The target is a bacterial DUF4160 domain-containing protein.

Target sequence: MPEICRFLGIVIRMYYRDHEPPHFHAQYGEHEITMEIDSGLVEGKFPRRSLSAVLDWHELRRDELATNWQRARQELPLLPIAPLEN

Starting nanobody (VHH), numbered sequentially along the chain: EVQLVESGGGLVKPGGSLRLSCAASGFTDDIYWTAWFRQAPGKEREFVSAILNMGNTLYADSVKGRFTISRDNAKNSLYLQMNSLRAEDTAVYYCARIIPGLWARTRENYAYWGQGTLVTVSS

The two are predicted to dock like this:
């Protein structure tokens, strides 16, 4: 599963042949969540600060995430996405 | 009881400046986005600016470079510095708050709203 971004100890990944709706995976230590790209719906649990960072990042990079989802569906290499700036 | 209370609206000439404030009270959530929206007469309420939980800011294209959003977490206050005001900036300005996860630019995603403060830009 390709890593597309990393920040604040969080690793963001996207599967090439994942189920709809469009989503990405985030991992922080032993914690893992998925987040829907269009709705922001989260499944799984993160510590509060880490969840806040992923939510902010998602809002800032929504178009790039949607582009990577389409690239994954076309079996094209995924593009790295800029980390959350602080 | 949660409250958002805007202030600082008024009448200003084109090219002038105003600073809006929004005082928040009663909120217990520690993860939130907060935003300014505005509604001109006869128009739909539209996104102006937001500040995200980690401090990143968003602006509508029509205000970028002229308006600056900021907050003071110690005072539970949100601000909008409006410079180079134009007639089309005339509107009621609303402070709003959302729990993150939904699109910050979409007014339907905001659960909490202030009463609004009127800004009139006129000769």
């Amino acid at each position: 599963m390709p890593e597309i971004c990393r920040f604040l100890g969080i690793v963001i990944r996207m599967y090439y042949r994942d189920h709809e709706p469009p989503h990405f995976h985030a991992q922080y230590g032993e914690h893992e969540i998925t987040m829907e790209i269009d709705s922001g719906l989260v499944e799984g649990k993160f510590p509060r600060r880490s969840l806040s960072a992923v939510l902010d990042w998602h809002e800032l990079r929504r178009d790039e995430l949607a582009t990577n989802w389409q690239r994954a569906r076309q079996e094209l290499p995924l593009l790295p996405i800029a980390p959350l700036e602080n | 009881e949660v409250q958002l209370v805007e202030s600082g609206g008024g009448l200003v000439k084109p090219g002038g400046s105003l600073r809006l404030s929004c005082a928040a009270s009663g909120f217990t959530d520690d993860i939130y986005w907060t935003a300014w929206f505005r509604q001109a007469p006869g128009k739909e309420r539209e996104f102006v600016s937001a500040i995200l939980n980690m401090g990143n800011t968003l602006y509508a294209d029509s205000v970028k470079g002229r308006f600056t959003i900021s907050r003071d977490n110690a005072k539970n206050s949100l601000y909008l510095q409006m410079n180079s005001l134009r007639a089309e900036d005339t509107a009621v300005y609303y402070c709003a708050r959302i729990i993150p996860g939904l699109w910050a630019r979409t007014r339907e995603n905001y659960a909490y709203w202030g009463q609004g403060t009127l800004v009139t830009v006129s000769s």

Every structure and binding outcome here is a prediction, with no experimental measurement behind it.

## Design 1: P100L

Problem: The binder's Pro100, in CDR3, rests against target Leu55. How does P100L affect predicted binding relative to the parent, meaning the best design so far, here the starting nanobody?

Solution: It probably underperforms the parent by a wide margin. No reliable bound arrangement emerges, so any reason is an inference, but proline's rigid ring may hold the loop in shape.

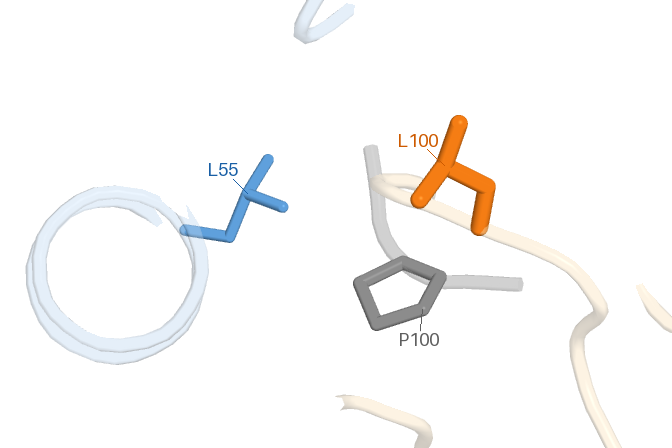
P100L is overlaid on the parent's pose, with the old side chain gray, the new one orange and target Leu55 blue. In every panel, a dashed line is a polar contact in that particular model; some don't hold up in repeat predictions, and the text doesn't count them.

## Design 2: M54N

Problem: In CDR2, binder Met54 touches target Asp56 and Leu84 and makes a backbone hydrogen bond to Asp56. How does predicted affinity change with M54N?

Solution: Predicted affinity falls, and methionine stays. The variant cannot be placed with confidence, but a short, polar asparagine plausibly makes a poorer neighbour for the nonpolar Leu84.

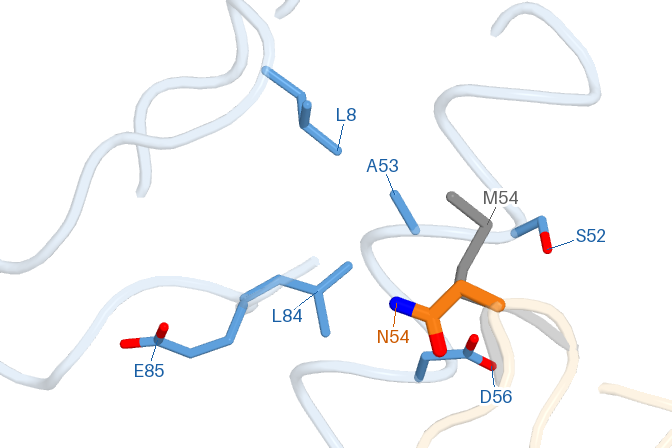
M54N is shown with target Leu8, Ser52, Ala53, Asp56, Leu84 and Glu85.

## Design 3: W103R

Problem: The binder's Trp103, in CDR3, lies against target Arg62. Is modelled complex formation favoured or disfavoured by W103R?

Solution: Strongly favoured, by prediction, and this design becomes the parent. Arg103 still lies against Arg62, despite their like charges. Binder Met54 gains contact with target Ala53 and binder Leu102 with target Ser39, while binder Leu58 leaves target Glu59. These contacts do not readily explain so large a gain, though nearby acidic target residues may welcome a positive charge.

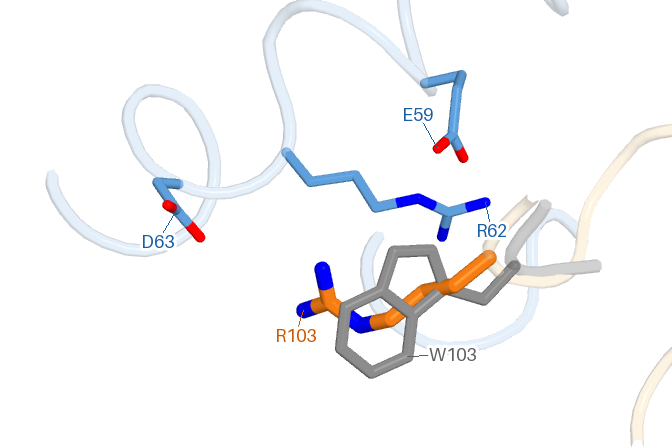
W103R is shown with target Glu59, Arg62 and Asp63.

## Design 4: R105K

Problem: The binder's Arg105, in CDR3, only grazes target Glu59. Claim: R105K gives a better predicted binder than the parent. Agree or disagree?

Solution: Disagree; it is computed to be about equal, and arginine stays. Lysine keeps both the positive charge and the marginal contact with Glu59.

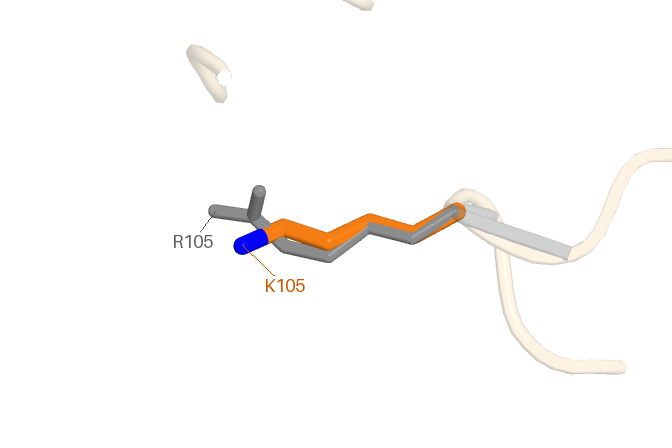
R105K is shown with no target residue near enough to draw.

## Design 5: L52I

Problem: In CDR2, binder Leu52 nestles against Asp56, Glu59 and Leu60 on a target helix. Does L52I strengthen the binder's predicted hold?

Solution: No, predicted binding gets much weaker, and leucine stays. There is no trustworthy pose to inspect. Isoleucine is similarly hydrophobic but branches closer to the backbone, which suggests that shape matters here.

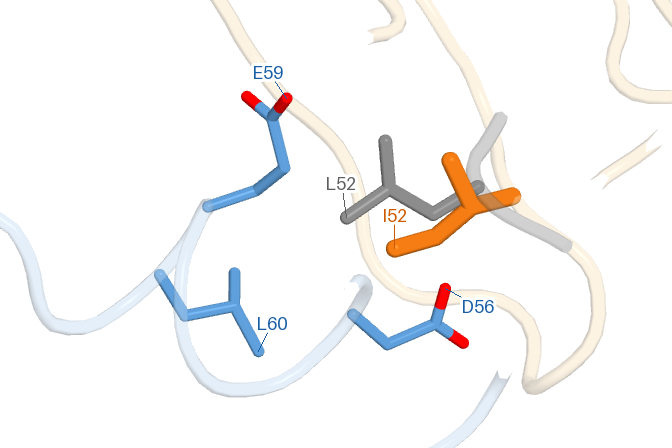
L52I is shown with target Asp56, Glu59 and Leu60.

## Design 6: L52S

Problem: L52S replaces the same binder leucine beside target Asp56, Glu59 and Leu60. How does this variant compare with the parent in expected affinity?

Solution: It is expected to fall far short and is set aside. Serine hydrogen-bonds to Asp56 but gives up the leucine's packing. Binder Trp33 shifts its packing from target Leu55 to Asp56, and binder Asn53 loses its hydrogen bonds to target Ser52 and Asp56. Leucine's bulk and shape seem to support its neighbours too.

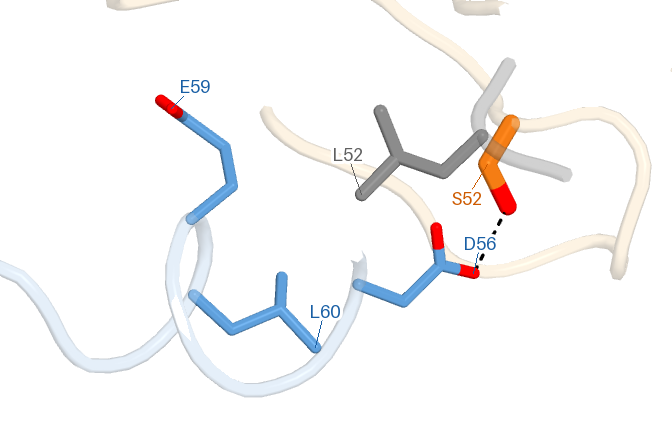
L52S is shown beside target Asp56, Glu59 and Leu60.

## Design 7: W33S

Problem: In CDR1, binder Trp33 presses against target Leu55 and Glu59 and hydrogen-bonds to Asp56. How does W33S affect this binder?

Solution: It is predicted to underperform the parent badly, so tryptophan stays. Ser33 makes no lasting target contact. Binder Ile31 and Asn53 both lose contacts with target Ser52, although Asn53 gains some with Asp56. Serine is probably too short to replace a ring that supplies both packing and a hydrogen bond.

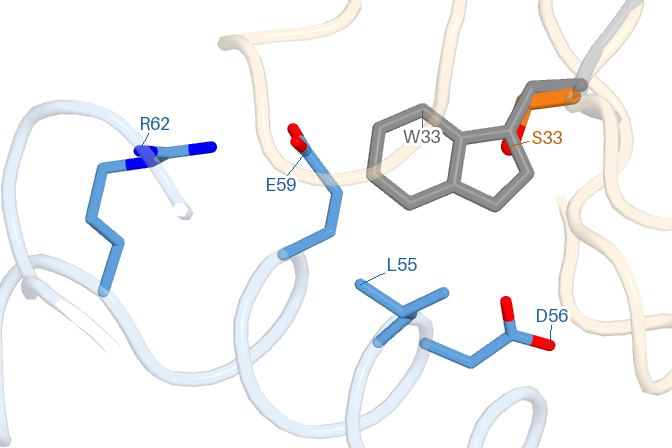
W33S is shown with target Leu55, Asp56, Glu59 and Arg62.

## Design 8: R105Y

Problem: R105Y puts an aromatic ring where binder Arg105 brushes target Glu59. What happens to predicted affinity?

Solution: Predicted affinity holds steady, and the parent is kept. Tyrosine also just brushes Glu59, while binder Arg103 gains a salt bridge to target Asp63. With lysine and tyrosine both tolerated, position 105 appears peripheral.

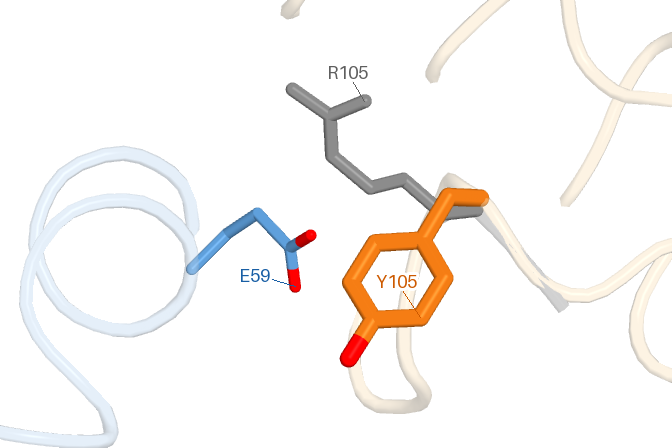
R105Y is shown with target Glu59.

## Design 9: L102V

Problem: In CDR3, binder Leu102 touches target Ser39 and makes a backbone hydrogen bond to Arg62. Does L102V favour or disfavour the modelled complex?

Solution: Neither; predicted formation is essentially unaffected, and leucine stays. Valine only skims target Glu59. Binder Met54 loses packing against target Ser52 and Ala53, and binder Gly101 loses its bond to Arg62. New salt bridges, from binder Asp29 to target Arg48 and binder Arg103 to target Asp38, may compensate.

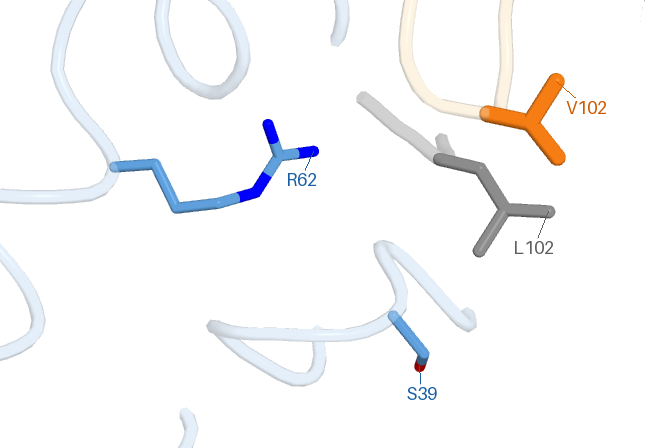
L102V is shown with target Ser39 and Arg62.

## Design 10: P100I

Problem: Binder Pro100 still sits against target Leu55. Claim: P100I improves on the parent's predicted binding. Agree or disagree?

Solution: Disagree; it is predicted to bind far worse, and proline stays. No dependable pose results. Since leucine also fares poorly, hydrophobicity alone seems unable to replace proline's compact shape or backbone constraint.

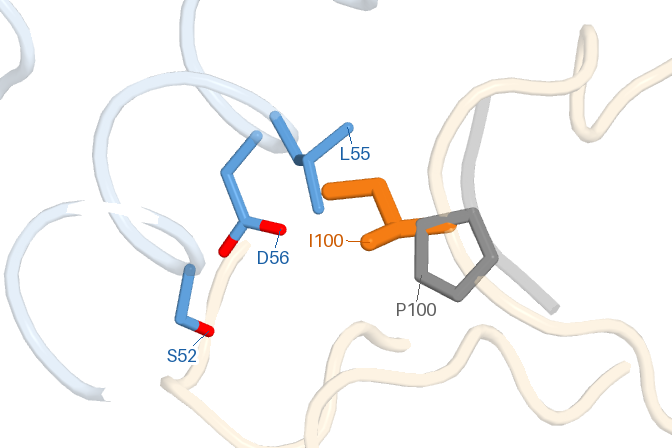
P100I is overlaid on the parent's pose beside target Leu55.

## Design 11: G101S

Problem: In CDR3, binder Gly101 hydrogen-bonds through its backbone to target Arg62. Does G101S tighten the modelled grip on the target?

Solution: No, modelled binding weakens, and glycine stays. Ser101 has no persistent target contact, although binder Arg103 gains a salt bridge to target Asp38. The loop may need glycine's small size or backbone freedom to meet Arg62.

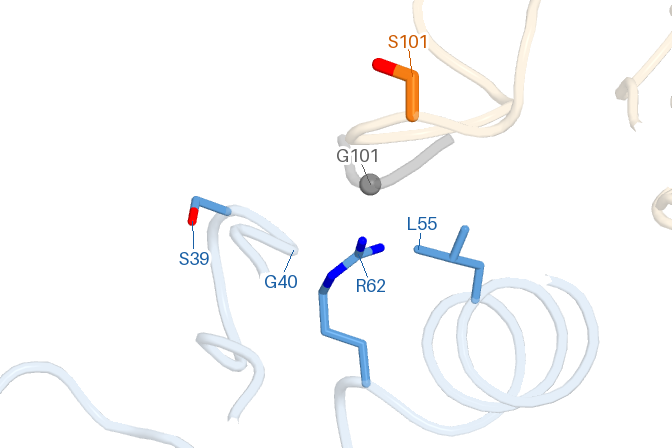
G101S is shown with target Ser39, Gly40, Leu55 and Arg62.

## Design 12: I31F

Problem: In CDR1, binder Ile31 contacts the target's helical residues Arg48 and Ser52. How does the I31F variant compare with the parent in predicted affinity?

Solution: It is predicted to outperform the parent and replaces it. Phe31 touches target Arg48, Leu51 and Leu55, so the larger ring probably helps by covering nonpolar surface. Binder Arg103 also gains a salt bridge to target Asp38, while binder Asn53 loses its hydrogen bond to target Ser52 and binder Leu102 its packing against target Ser39.

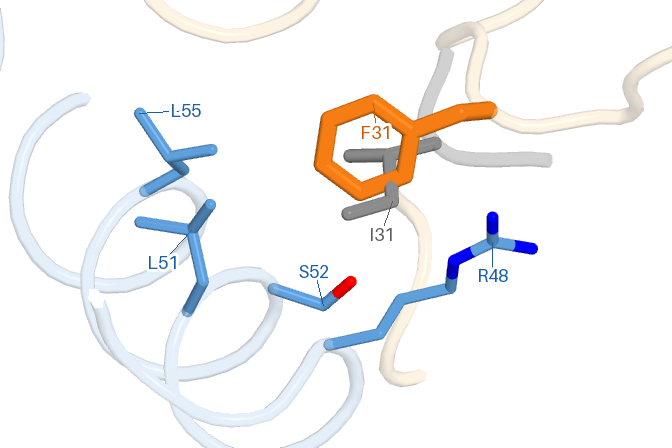
I31F is shown with target Arg48, Leu51, Ser52 and Leu55.

## Design 13: G55N

Problem: The binder's Gly55, in CDR2, makes only glancing contact with target Asp56. How does G55N affect the design relative to the parent?

Solution: It probably underperforms by a large margin, and glycine stays. The bound arrangement is too uncertain for contacts to explain why. Glycine may permit a tight turn or leave room that a side chain would crowd.

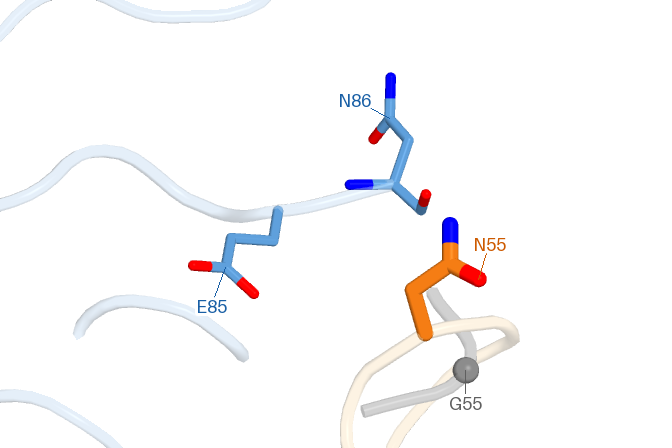
G55N is overlaid on the parent's pose near target Glu85 and Asn86.

## Design 14: F31L

Problem: Binder Phe31 spans target Arg48, Leu51 and Leu55. What change in predicted affinity follows F31L?

Solution: Predicted affinity falls, so phenylalanine stays. Leu31 keeps only the Arg48 contact, though binder Asp29 gains a salt bridge to that arginine. Like isoleucine, leucine appears to lack the reach to cover the target's leucines.

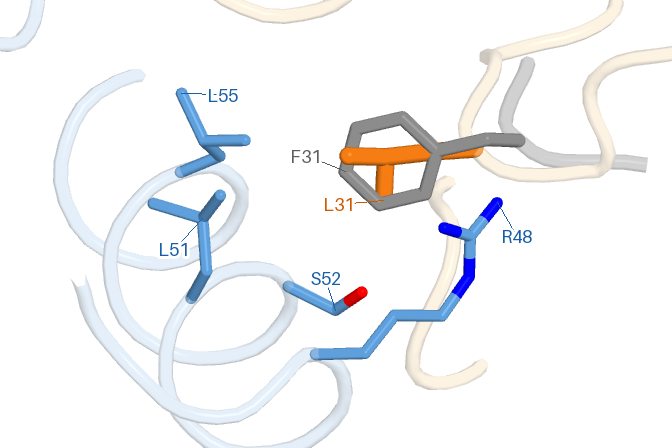
F31L is shown with target Arg48, Leu51, Ser52 and Leu55.

## Design 15: N53L

Problem: In CDR2, binder Asn53 now engages the target through a backbone hydrogen bond to Asp56. Is computed complex formation favoured or disfavoured by N53L?

Solution: Favoured in the prediction, and the substitution is carried forward. Leu53 preserves the backbone bond and adds packing against target Ser52. With asparagine no longer hydrogen-bonding to that serine, a nonpolar side chain probably makes better use of the space.

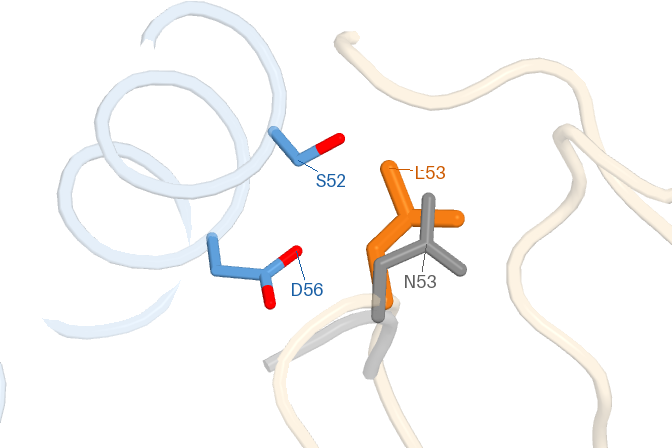
N53L is shown with target Ser52 and Asp56.

## Design 16: L102Q

Problem: Binder Leu102 retains its backbone hydrogen bond to target Arg62. Claim: L102Q makes a better predicted binder than the parent. Agree or disagree?

Solution: Disagree; predicted binding is about equal, and the parent stands. Glutamine makes only faint contact with target Ser39, Glu59 and Arg62. Valine's similar result suggests that this side chain contributes little.

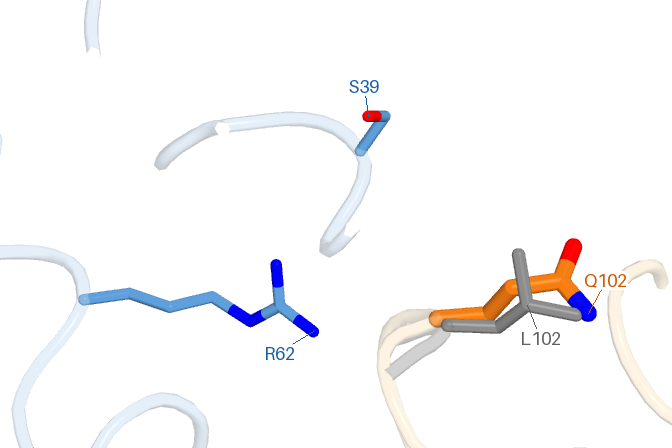
L102Q is shown with target Ser39 and Arg62.

## Design 17: L53R

Problem: Binder Leu53 leans on target Ser52, with its backbone bonded to Asp56. Does L53R strengthen predicted binding?

Solution: No, predicted binding gets far weaker, and leucine stays. Yet Arg53 keeps the backbone bond, touches target Ser52, Leu55 and Asp56, and forms a salt bridge with Asp56. The contacts do not explain the loss; burying a long, charged side chain may cost more than they repay.

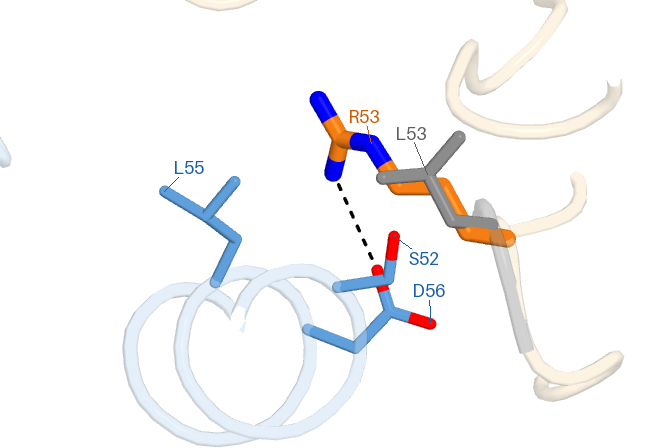
L53R is shown with target Ser52, Leu55 and Asp56.

## Design 18: L53Y

Problem: L53Y places a ring where binder Leu53 meets target Ser52 and Asp56. How does its expected affinity compare with the parent's?

Solution: It is expected to fall short, and the parent is kept. Tyr53 retains leucine's contacts, but binder Phe31 loses touch with target Leu51. Extra bulk may disturb the neighbouring packing.

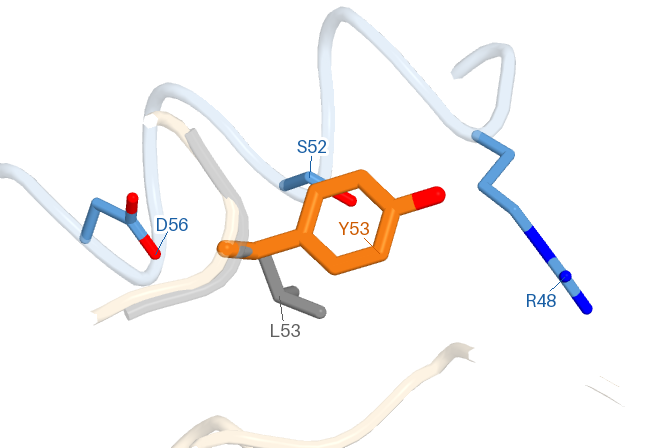
L53Y is shown with target Arg48, Ser52 and Asp56.

## What this target wants from a binder

The best design overall carries I31F/N53L/W103R. It is predicted to bind far better than the start, with a confidently modelled interface.

Final sequence: EVQLVESGGGLVKPGGSLRLSCAASGFTDDFYWTAWFRQAPGKEREFVSAILLMGNTLYADSVKGRFTISRDNAKNSLYLQMNSLRAEDTAVYYCARIIPGLRARTRENYAYWGQGTLVTVSS

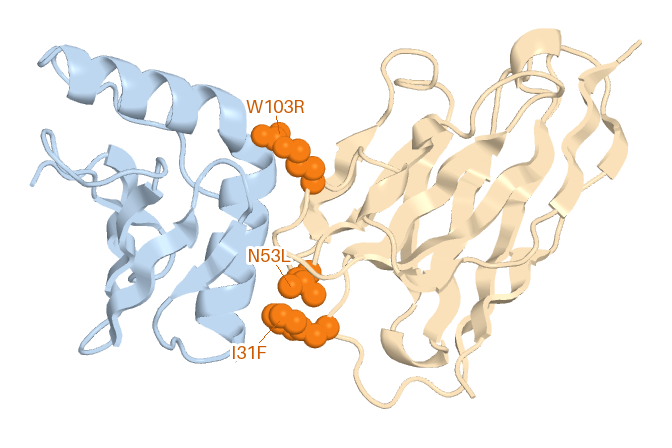
The whole final complex is shown with the target pale blue, the binder pale orange and the I31F/N53L/W103R side chains as orange spheres.

The predictions favour well-fitted, largely nonpolar side chains along the target's helical surface from Arg48 to Arg62. In CDR1, that means Phe31 reaching target Leu51 and Leu55, and Trp33 combining packing with a hydrogen bond to target Asp56. Binder Asp29 and Asp30 pair with target Arg48, though neither is varied here. In CDR2, the preference is for leucine at 52 and 53, methionine at 54 and glycine at 55.

In CDR3, the predictions favour Pro100 and Gly101, probably for loop shape, and arginine over tryptophan at 103, where the final model shows a salt bridge to target Asp38. Binder positions 102 and 105 tolerate the substitutions tried.

The predictions argue against smaller side chains at binder positions 31 and 33, isoleucine or serine at 52, arginine or tyrosine at 53, and asparagine at 54. They also discourage replacing Gly55, Pro100 or Gly101, however modest their direct contacts look.